A tyrosine lay in the middle of the binding site, touched by both helices of the starting minibinder. It belonged to the target, a DUF6809 family protein from an unclassified Paenibacillus. All structures and binding effects described here were computed, and none was measured in a laboratory.

Target sequence: MSIIEDLYYGKLNPSEQIIPKSSEYHYNVAKISDMLNKLKVDLSAKNYEKVEEILELQGILTSISLASAYRYGHQIGTLMMVDIFGKDNQA

Starting binder: HETDEERRERLRRQKERKLRQYQRQRENVKESLEAILKAVGELAKALTDPKARKLGAGAGFIESASLHAMAVLQQQIDLLNVRINVVNN

Predicted structure:
């Protein structure tokens, strides 16, 4: 509940709050950047395109999985709320 | 058969197509992130009503799912920014 209130009152910036001040997270983002730049130099253009295709497919899989998980979470949360209201309405 | 000038122009157009593709993907992810943020904000506003406090378990589940989704969407944005920067290098 507190995170929802913080969002309502404009106290959260998603980029600052959702990925909090994790030095490990930012380190790994920078490491991925360094590795991709090196691969772009070291590989033929054809083989680097294959690296980019793998990244693209991973992003697609992530998006599909996220959409399913998010939809499921909303469905369950909504059903819990409907059940609560159904009992109240009996009164 | 392909001149040096034709090859440079082909590579330039290829780079521009990649940048436009990644920029469009990033904007789509940002739109999803903002939509979730707006929906969570509206839920929070609705739950300030004392009559709505009974919804706590359901609201907690939606909040948890929304926080997870926003974190993953931000990760996608960060990685798209990396890929855009690599194209420009």
């Amino acid at each position: 509940m507190s995170i929802i209130e913080d969002l309502y009152y404009g106290k959260l910036n998603p980029s600052e709050q959702i990925i909090p001040k994790s030095s490990e997270y930012h380190y790994n983002v920078a490491k991925i950047s360094d590795m991709l730049n090196k691969l772009k130099v070291d590989l033929s253009a054809k083989n680097y395109e294959k690296v980019e295709e793998i990244l693209e497919l991973q992003g697609i899989l992530t998006s599909i999985s996220l959409a399913s998980a998010y939809r499921y979470g909303h469905q369950i949360g909504t059903l819990m709320m409907v059940d609560i209201f159904g009992k109240d309405n009996q009164a | 058969h392909e001149t040096d000038e034709e090859r440079r122009e082909r590579l330039r157009r290829q780079k521009e197509r990649k940048l436009r593709q990644y920029q469009r993907q990033r904007e789509n992810v940002k739109e999803s992130l903002e939509a979730i943020l707006k929906a969570v904000g509206e839920l929070a506003k609705a739950l300030t009503d004392p009559k709505a406090r009974k919804l706590g378990a359901g609201a907690g589940f939606i909040e948890s799912a929304s926080l997870h989704a926003m974190a993953v969407l931000q990760q996608q944005i960060d990685l798209l920014n990396v890929r855009i920067n690599v194209v420009n290098n």

That tyrosine was Tyr70. The binder's second helix made most of the contacts, running from target Phe85 past Tyr70 and Leu66 to Lys40. Each design was made from the running best, initially the starting binder.

All told, the Lys54Arg + Ser66Thr + Leu67Phe variant was predicted to bind more weakly. Arg54 kept the salt bridge to target Asp88, Thr66 gained a hydrogen bond to target His74, and Phe67 extended the leucine's contact with target Ile3 to Leu7 and Ile18. These apparent gains left the decline unexplained.

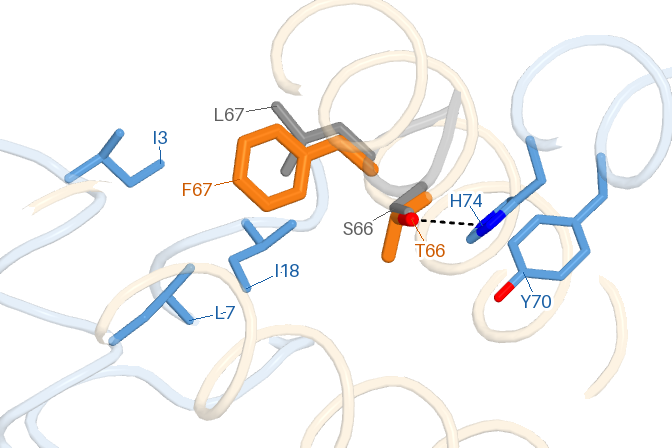
Leu67Phe and Ser66Thr near target Ile3, Leu7, Ile18, Tyr70 and His74, with old side chains gray, new ones orange and target residues blue. These views use one predicted model apiece and draw its polar contacts as dashes; only those that persist from model to model count as bonds in the text.

Ala44Leu + Phe61Gly + Val82Ile vs. the running best: far weaker in prediction. Leu44 added target Tyr8 to its Ile4 contact, and Ile82 reached target Val29 and Ile32 as well as Ser33. Gly61, however, lost the phenylalanine's contact with target Ile76. Removing a hydrophobic side chain and putting flexible glycine in a helix may have outweighed the additions.

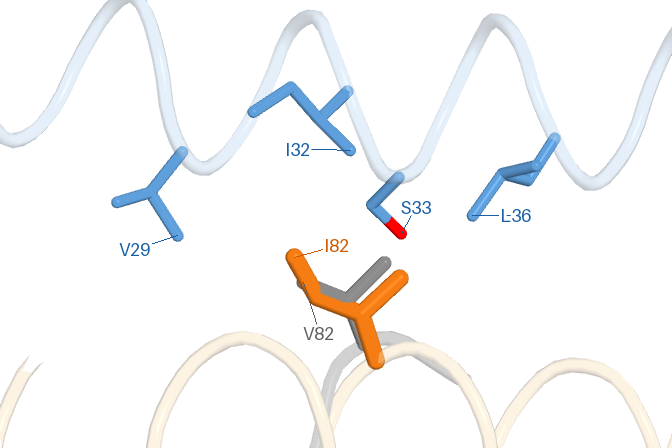
Val82Ile beside target Val29, Ile32, Ser33 and Leu36.

The binder with Ala44Met + Ser66Phe was a far weaker predicted hit. Met44 reached target Glu5 as well as Ile4, and Phe66 leaned on target Tyr70, which serine had only grazed. Elsewhere, contacts with target Pro14 and Asp88 disappeared, suggesting that the added bulk disturbed the fit.

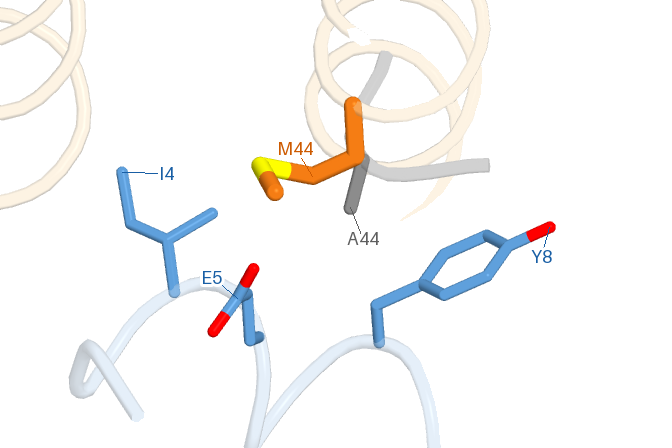
Ala44Met with target Ile4, Glu5 and Tyr8.

Overall, the Lys54Leu + Val72Lys variant was expected to bind much more weakly, and no reliable complex emerged. Leucine could not preserve the salt bridge to target Asp88, while lysine put a charge where valine had rested on target Leu66. Burying that charge would plausibly have been costly.

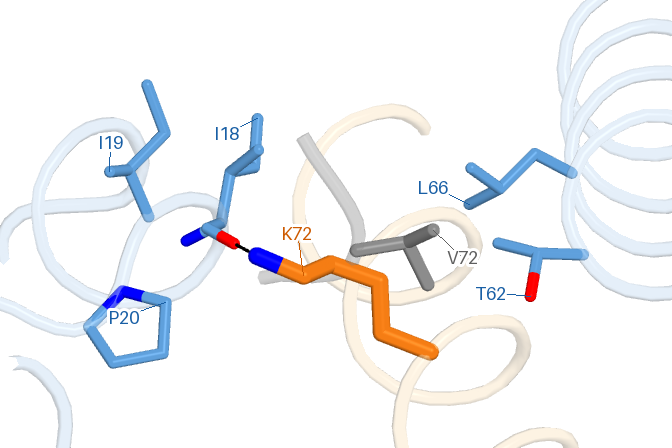
Val72Lys among target Ile18, Ile19, Pro20, Thr62 and Leu66.

Tyr22Arg + Gln25Asn + Glu63Asp against the running best: much weaker predicted binding, with an uncertain placement. Binder Tyr22 and Gln25 had hydrogen-bonded to target Glu52 and Glu56, respectively, and Glu63 had lain against target Ile3 and Ile4. The shorter asparagine and aspartate may have lacked the reach for their partners.

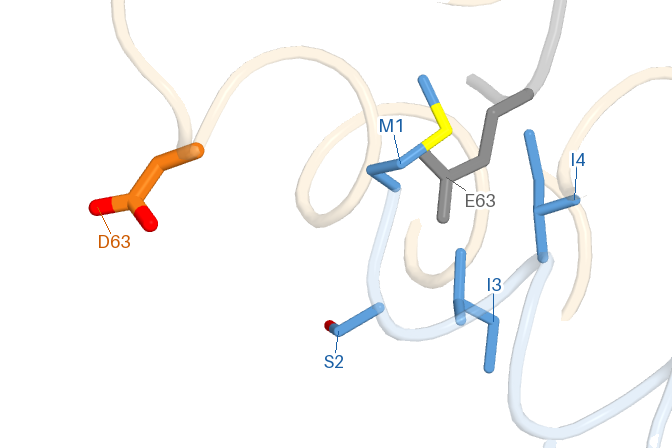
Glu63Asp laid onto the earlier design's pose, near target Met1, Ser2, Ile3 and Ile4.

With Ala44Gly + Lys54Ile, the binder was a comparable hit in prediction, and the running best stayed. Gly44 only brushed target Ile4 and Tyr8, and Ile54 traded the salt bridge to target Asp88 for a faint contact with Ile84. Neither original interaction seemed essential, which made Val72Lys the likelier cause of the earlier Lys54Leu + Val72Lys result.

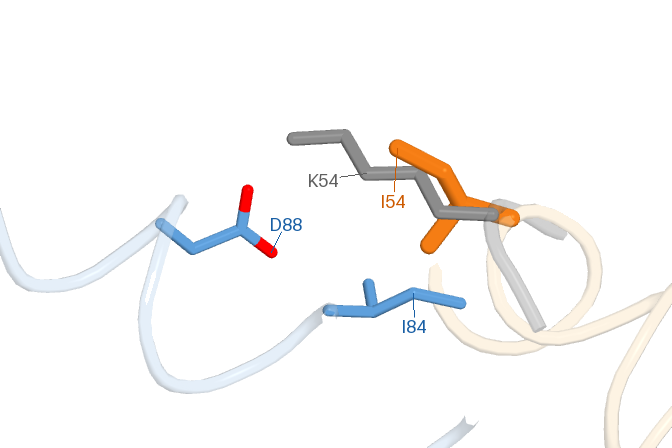
Lys54Ile next to target Ile84 and Asp88.

On balance, the Val40Phe + Ser66Tyr + Gln74Tyr variant was modelled as binding more weakly. Phe40 spread from target Leu7 onto Ile3 and Ile4, and Tyr66 met target Tyr70 and hydrogen-bonded to His74. Tyr74 kept target Ile19 but lost Ser15, while binder Ile62 left target His74. The new rings may have displaced existing packing. Every enlargement of binder Ser66 had accompanied a decline, though never as a lone mutation.

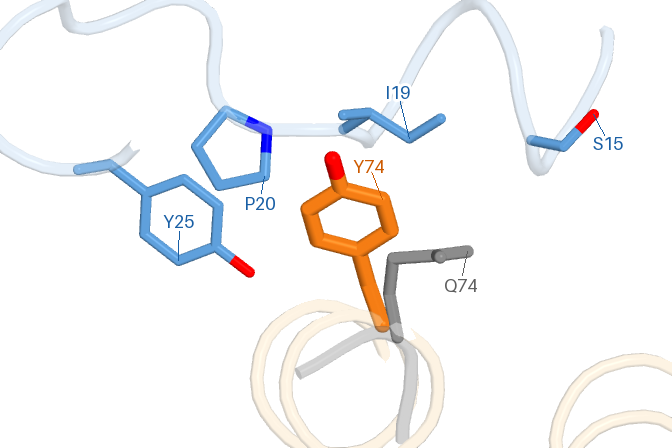
Gln74Tyr with target Ser15, Ile19, Pro20 and Tyr25.

Ala71Leu + Leu79Trp vs. the running best: far weaker as computed, with no dependable binding arrangement. Ala71 had sat lightly by target Ile18 and Ile19, and Leu79 had rested on target Ile32. Both replacements were hydrophobic but larger, so crowding was a possible cause.

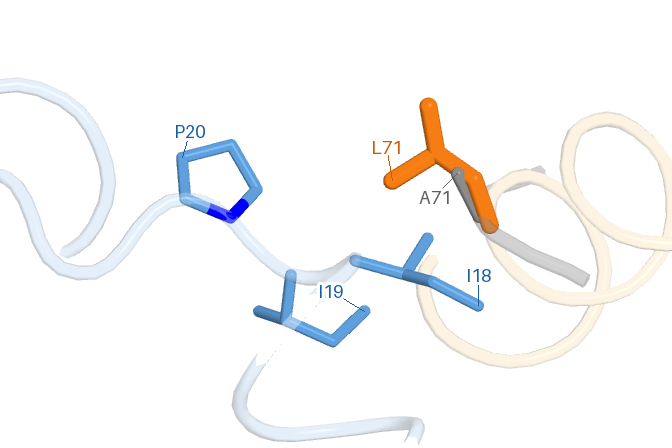
Ala71Leu near target Ile18, Ile19 and Pro20.

The binder carrying Ala57Ser + Leu73Trp + Val86Ile was a much weaker predicted hit and could not be placed reliably. Ala57 had grazed target Met80, Leu73 had covered target Leu66, and Val86 had met target Leu36 and Lys40. Tryptophan was the largest change and perhaps did not fit over Leu66, although its effect was not isolated.

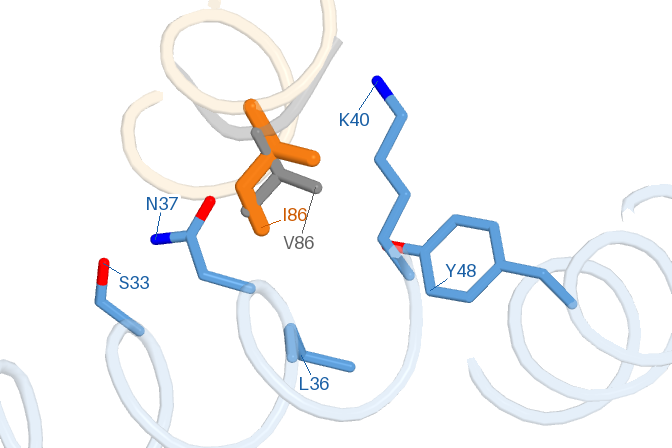
Val86Ile among target Ser33, Leu36, Asn37, Lys40 and Tyr48.

Taken together, Ser32Arg + Phe61Val was predicted to strengthen binding, and this design became the running best. Binder position 32 made no lasting target contact before or after. Whereas Phe61 had rested on target Ile76, Val61 settled against Gly73, Ile76, Gly77 and Met80. Glycines leave a shallow hollow on a helix, which a compact side chain could plausibly fill better than a ring, or than the glycine tried earlier. An indirect contribution from Arg32 remained possible.

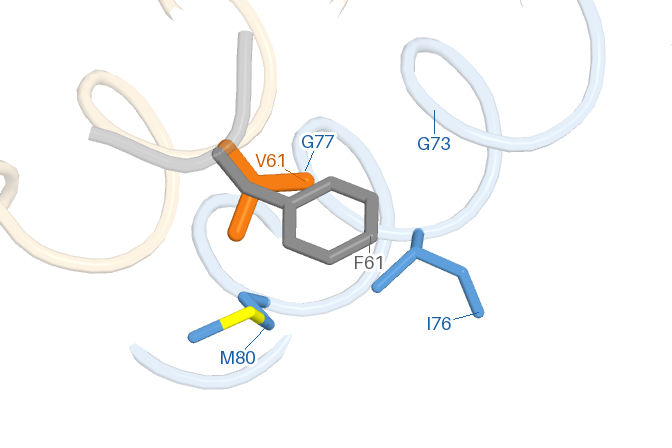
Phe61Val against target Gly73, Ile76, Gly77 and Met80.

Ile36Arg + Gln74Ser compared with the running best: far weaker in prediction, without a trustworthy complex. Binder Ile36 had lain on target Tyr70, and Gln74 on target Ile19. A charged replacement and a much shorter one may both have given up useful nonpolar contact.

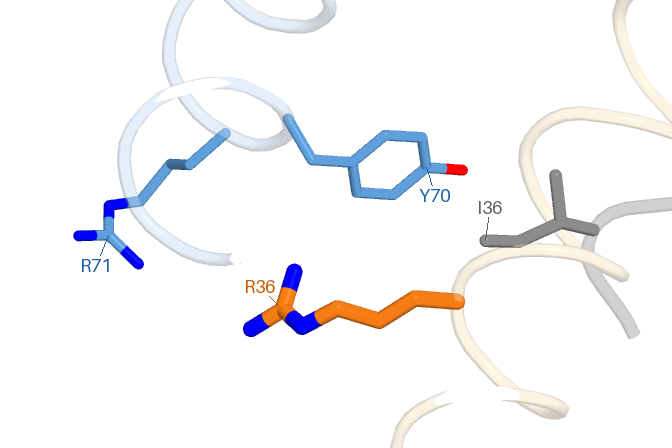
Ile36Arg laid onto the earlier design's pose, beside target Tyr70 and Arg71.

With Gln21His + Val72Leu + Arg83Phe, the binder was a far weaker computed hit, and its position was unresolved. Gln21 had only skimmed target Glu56, but Arg83 had formed salt bridges with target Glu52 and Glu56 while lying against Leu55. Phenylalanine could not pair with those acids. Leu72 also changed the shape facing target Leu66, so the cause may have been shared.

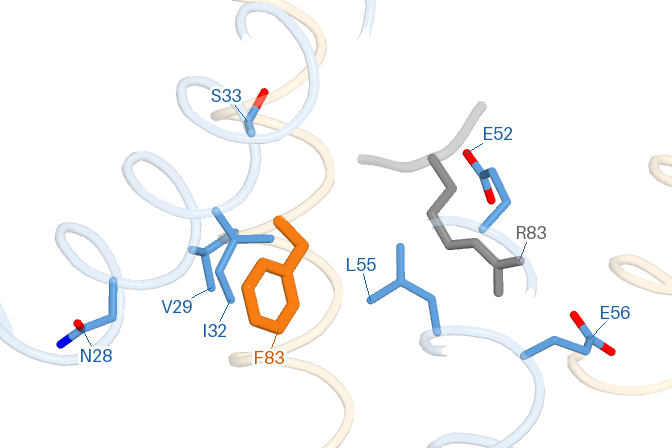
Arg83Phe laid onto the earlier design's pose, near target Ile32, Glu52, Leu55 and Glu56.

All told, the Gly58Ala + Val86Thr variant was predicted to bind more strongly, and both mutations were carried forward. Ala58 nestled against target Met80 and Met81, which glycine had scarcely reached; alanine also favors a helix. Thr86 lost the backbone hydrogen bond to target Lys40. The binder shifted, its Arg7, Lys15 and Lys18 forming salt bridges with target Glu49, Glu52 and Glu56, respectively. In exchange, binder Tyr22 and Gln25 lost their hydrogen bonds, and Ile36 left target Tyr70.

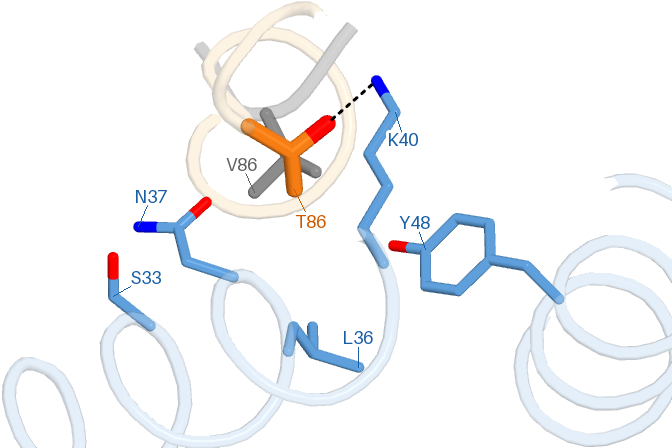
Val86Thr with target Ser33, Leu36, Asn37, Lys40 and Tyr48.

Gly41Ser + Ala58Gly vs. the running best: weaker predicted binding. Ser41 gained only a glancing contact with target Leu7, while Gly58 loosened the packing on target Met80 and Met81. The binder shifted again, regaining some older contacts and losing the new salt bridges. Because Thr86 was still present, this pointed to Ala58 as the support for that arrangement, though Ser41 could have contributed to the loss.

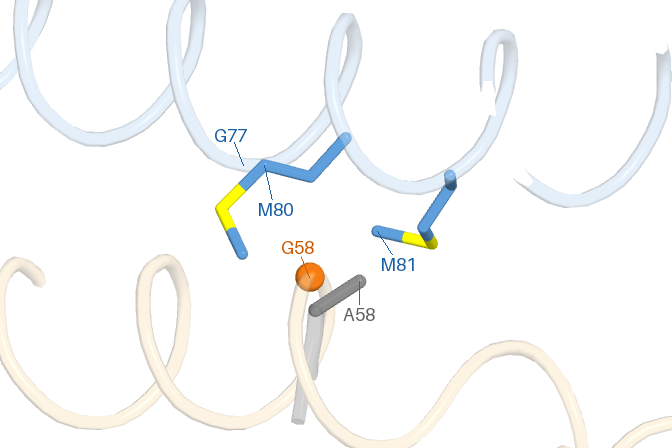
Ala58Gly beside target Gly77, Met80 and Met81.

The binder with Arg26Tyr + Ile36Thr + Ala58Gly was a much weaker predicted hit, with no convincing placement. Arg26 had only brushed target Ser15 and Ile19, and Ile36 target His74. Removing the Ala58 methyl from the target methionines probably hurt again, but these contacts did not explain the size of the drop.

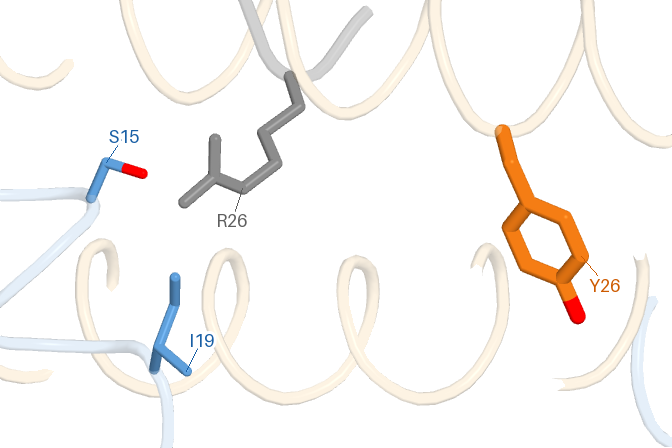
Arg26Tyr laid onto the earlier design's pose, near target Ser15 and Ile19.

Overall, the Lys51Gln + Thr86Val variant was expected to bind no differently and was not kept. Val86 sat more firmly than threonine on target Leu36, Asn37 and Lys40, while Gln51 largely gave up the lysine's contact with target Ile84. The effects may have cancelled, or both may have been small.

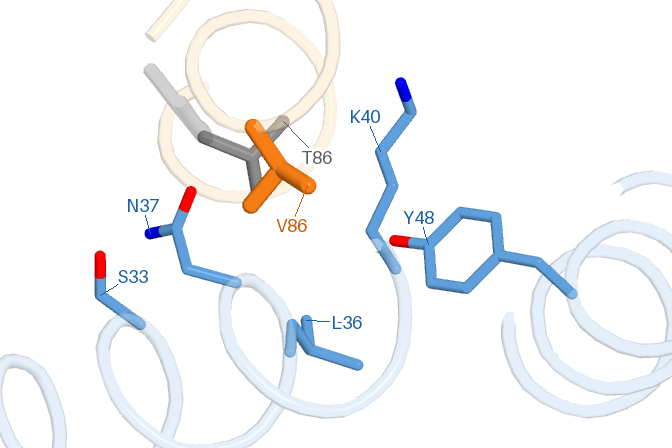
Thr86Val among target Ser33, Leu36, Asn37, Lys40 and Tyr48.

Gln14Arg + Lys15Leu + Thr86Val against the running best: stronger in prediction, and all were kept. Arg14, where glutamine had made no stable contact, came just within reach of target Glu56, while Leu15 surrendered the salt bridge to target Glu52. Val86 again met target Leu36, Asn37 and Lys40, now with the backbone hydrogen bond to Lys40 restored. Binder Asp4 and Arg7 also settled onto target Ala45, with Arg7 reaching Lys46. Closer seating of both binder ends may have helped, but no mutation could be credited alone.

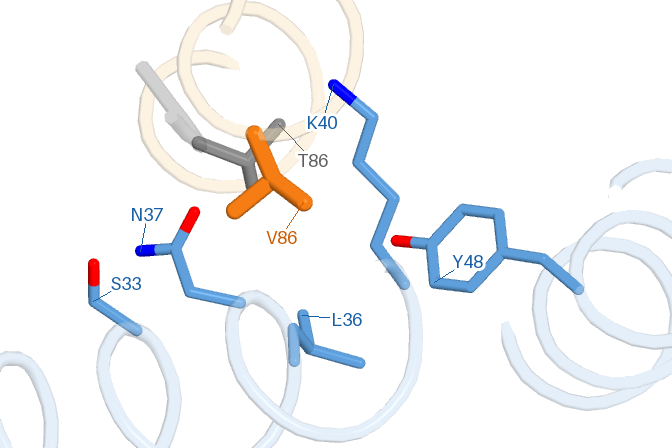
Thr86Val shown with target Ser33, Leu36, Asn37, Lys40 and Tyr48.

This design was the overall best, with a confidently modelled interface and far stronger predicted binding than the start. It carried Gln14Arg + Lys15Leu + Ser32Arg + Gly58Ala + Phe61Val, with position 86 returned to valine.

Final binder: HETDEERRERLRRRLERKLRQYQRQRENVKERLEAILKAVGELAKALTDPKARKLGAAAGVIESASLHAMAVLQQQIDLLNVRINVVNN

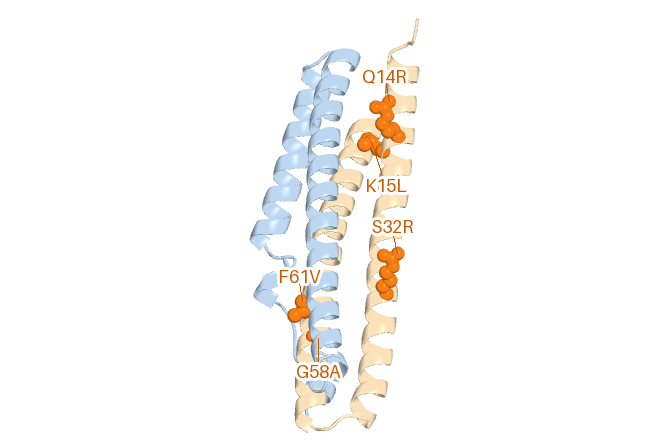
The whole final complex, with the target pale blue, the binder pale orange and side chains that differ from the start as orange spheres.

For this target, the predictions favored compact nonpolar side chains along the binder's second helix: Ala58 against target Met80 and Met81, and Val61 over target Gly73 and Gly77. They also favored keeping binder Val72 and Leu73 on target Leu66, Leu79 on target Ile32, and Val86 by target Leu36 and Lys40, although threonine was tolerated there. Among polar contacts, the best model retained hydrogen bonds from binder Gln76 to target Gly59 and Ser63, and from binder Asp78 to target Tyr25. Target Glu49 and Glu52 appeared to suit positive partners, supplied by binder Arg7, Arg10 and Arg83, whereas the salt bridge to target Asp88 seemed dispensable.

With the caution that mutations always came in groups, the predictions argued against glycine at binder positions 58 and 61, extra bulk at 44 and 66, charge at 72, tryptophan at 73 or 79, and loss of the arginine at 83. They favored small side chains that let the helix lie close over larger ones that merely touched more of the target.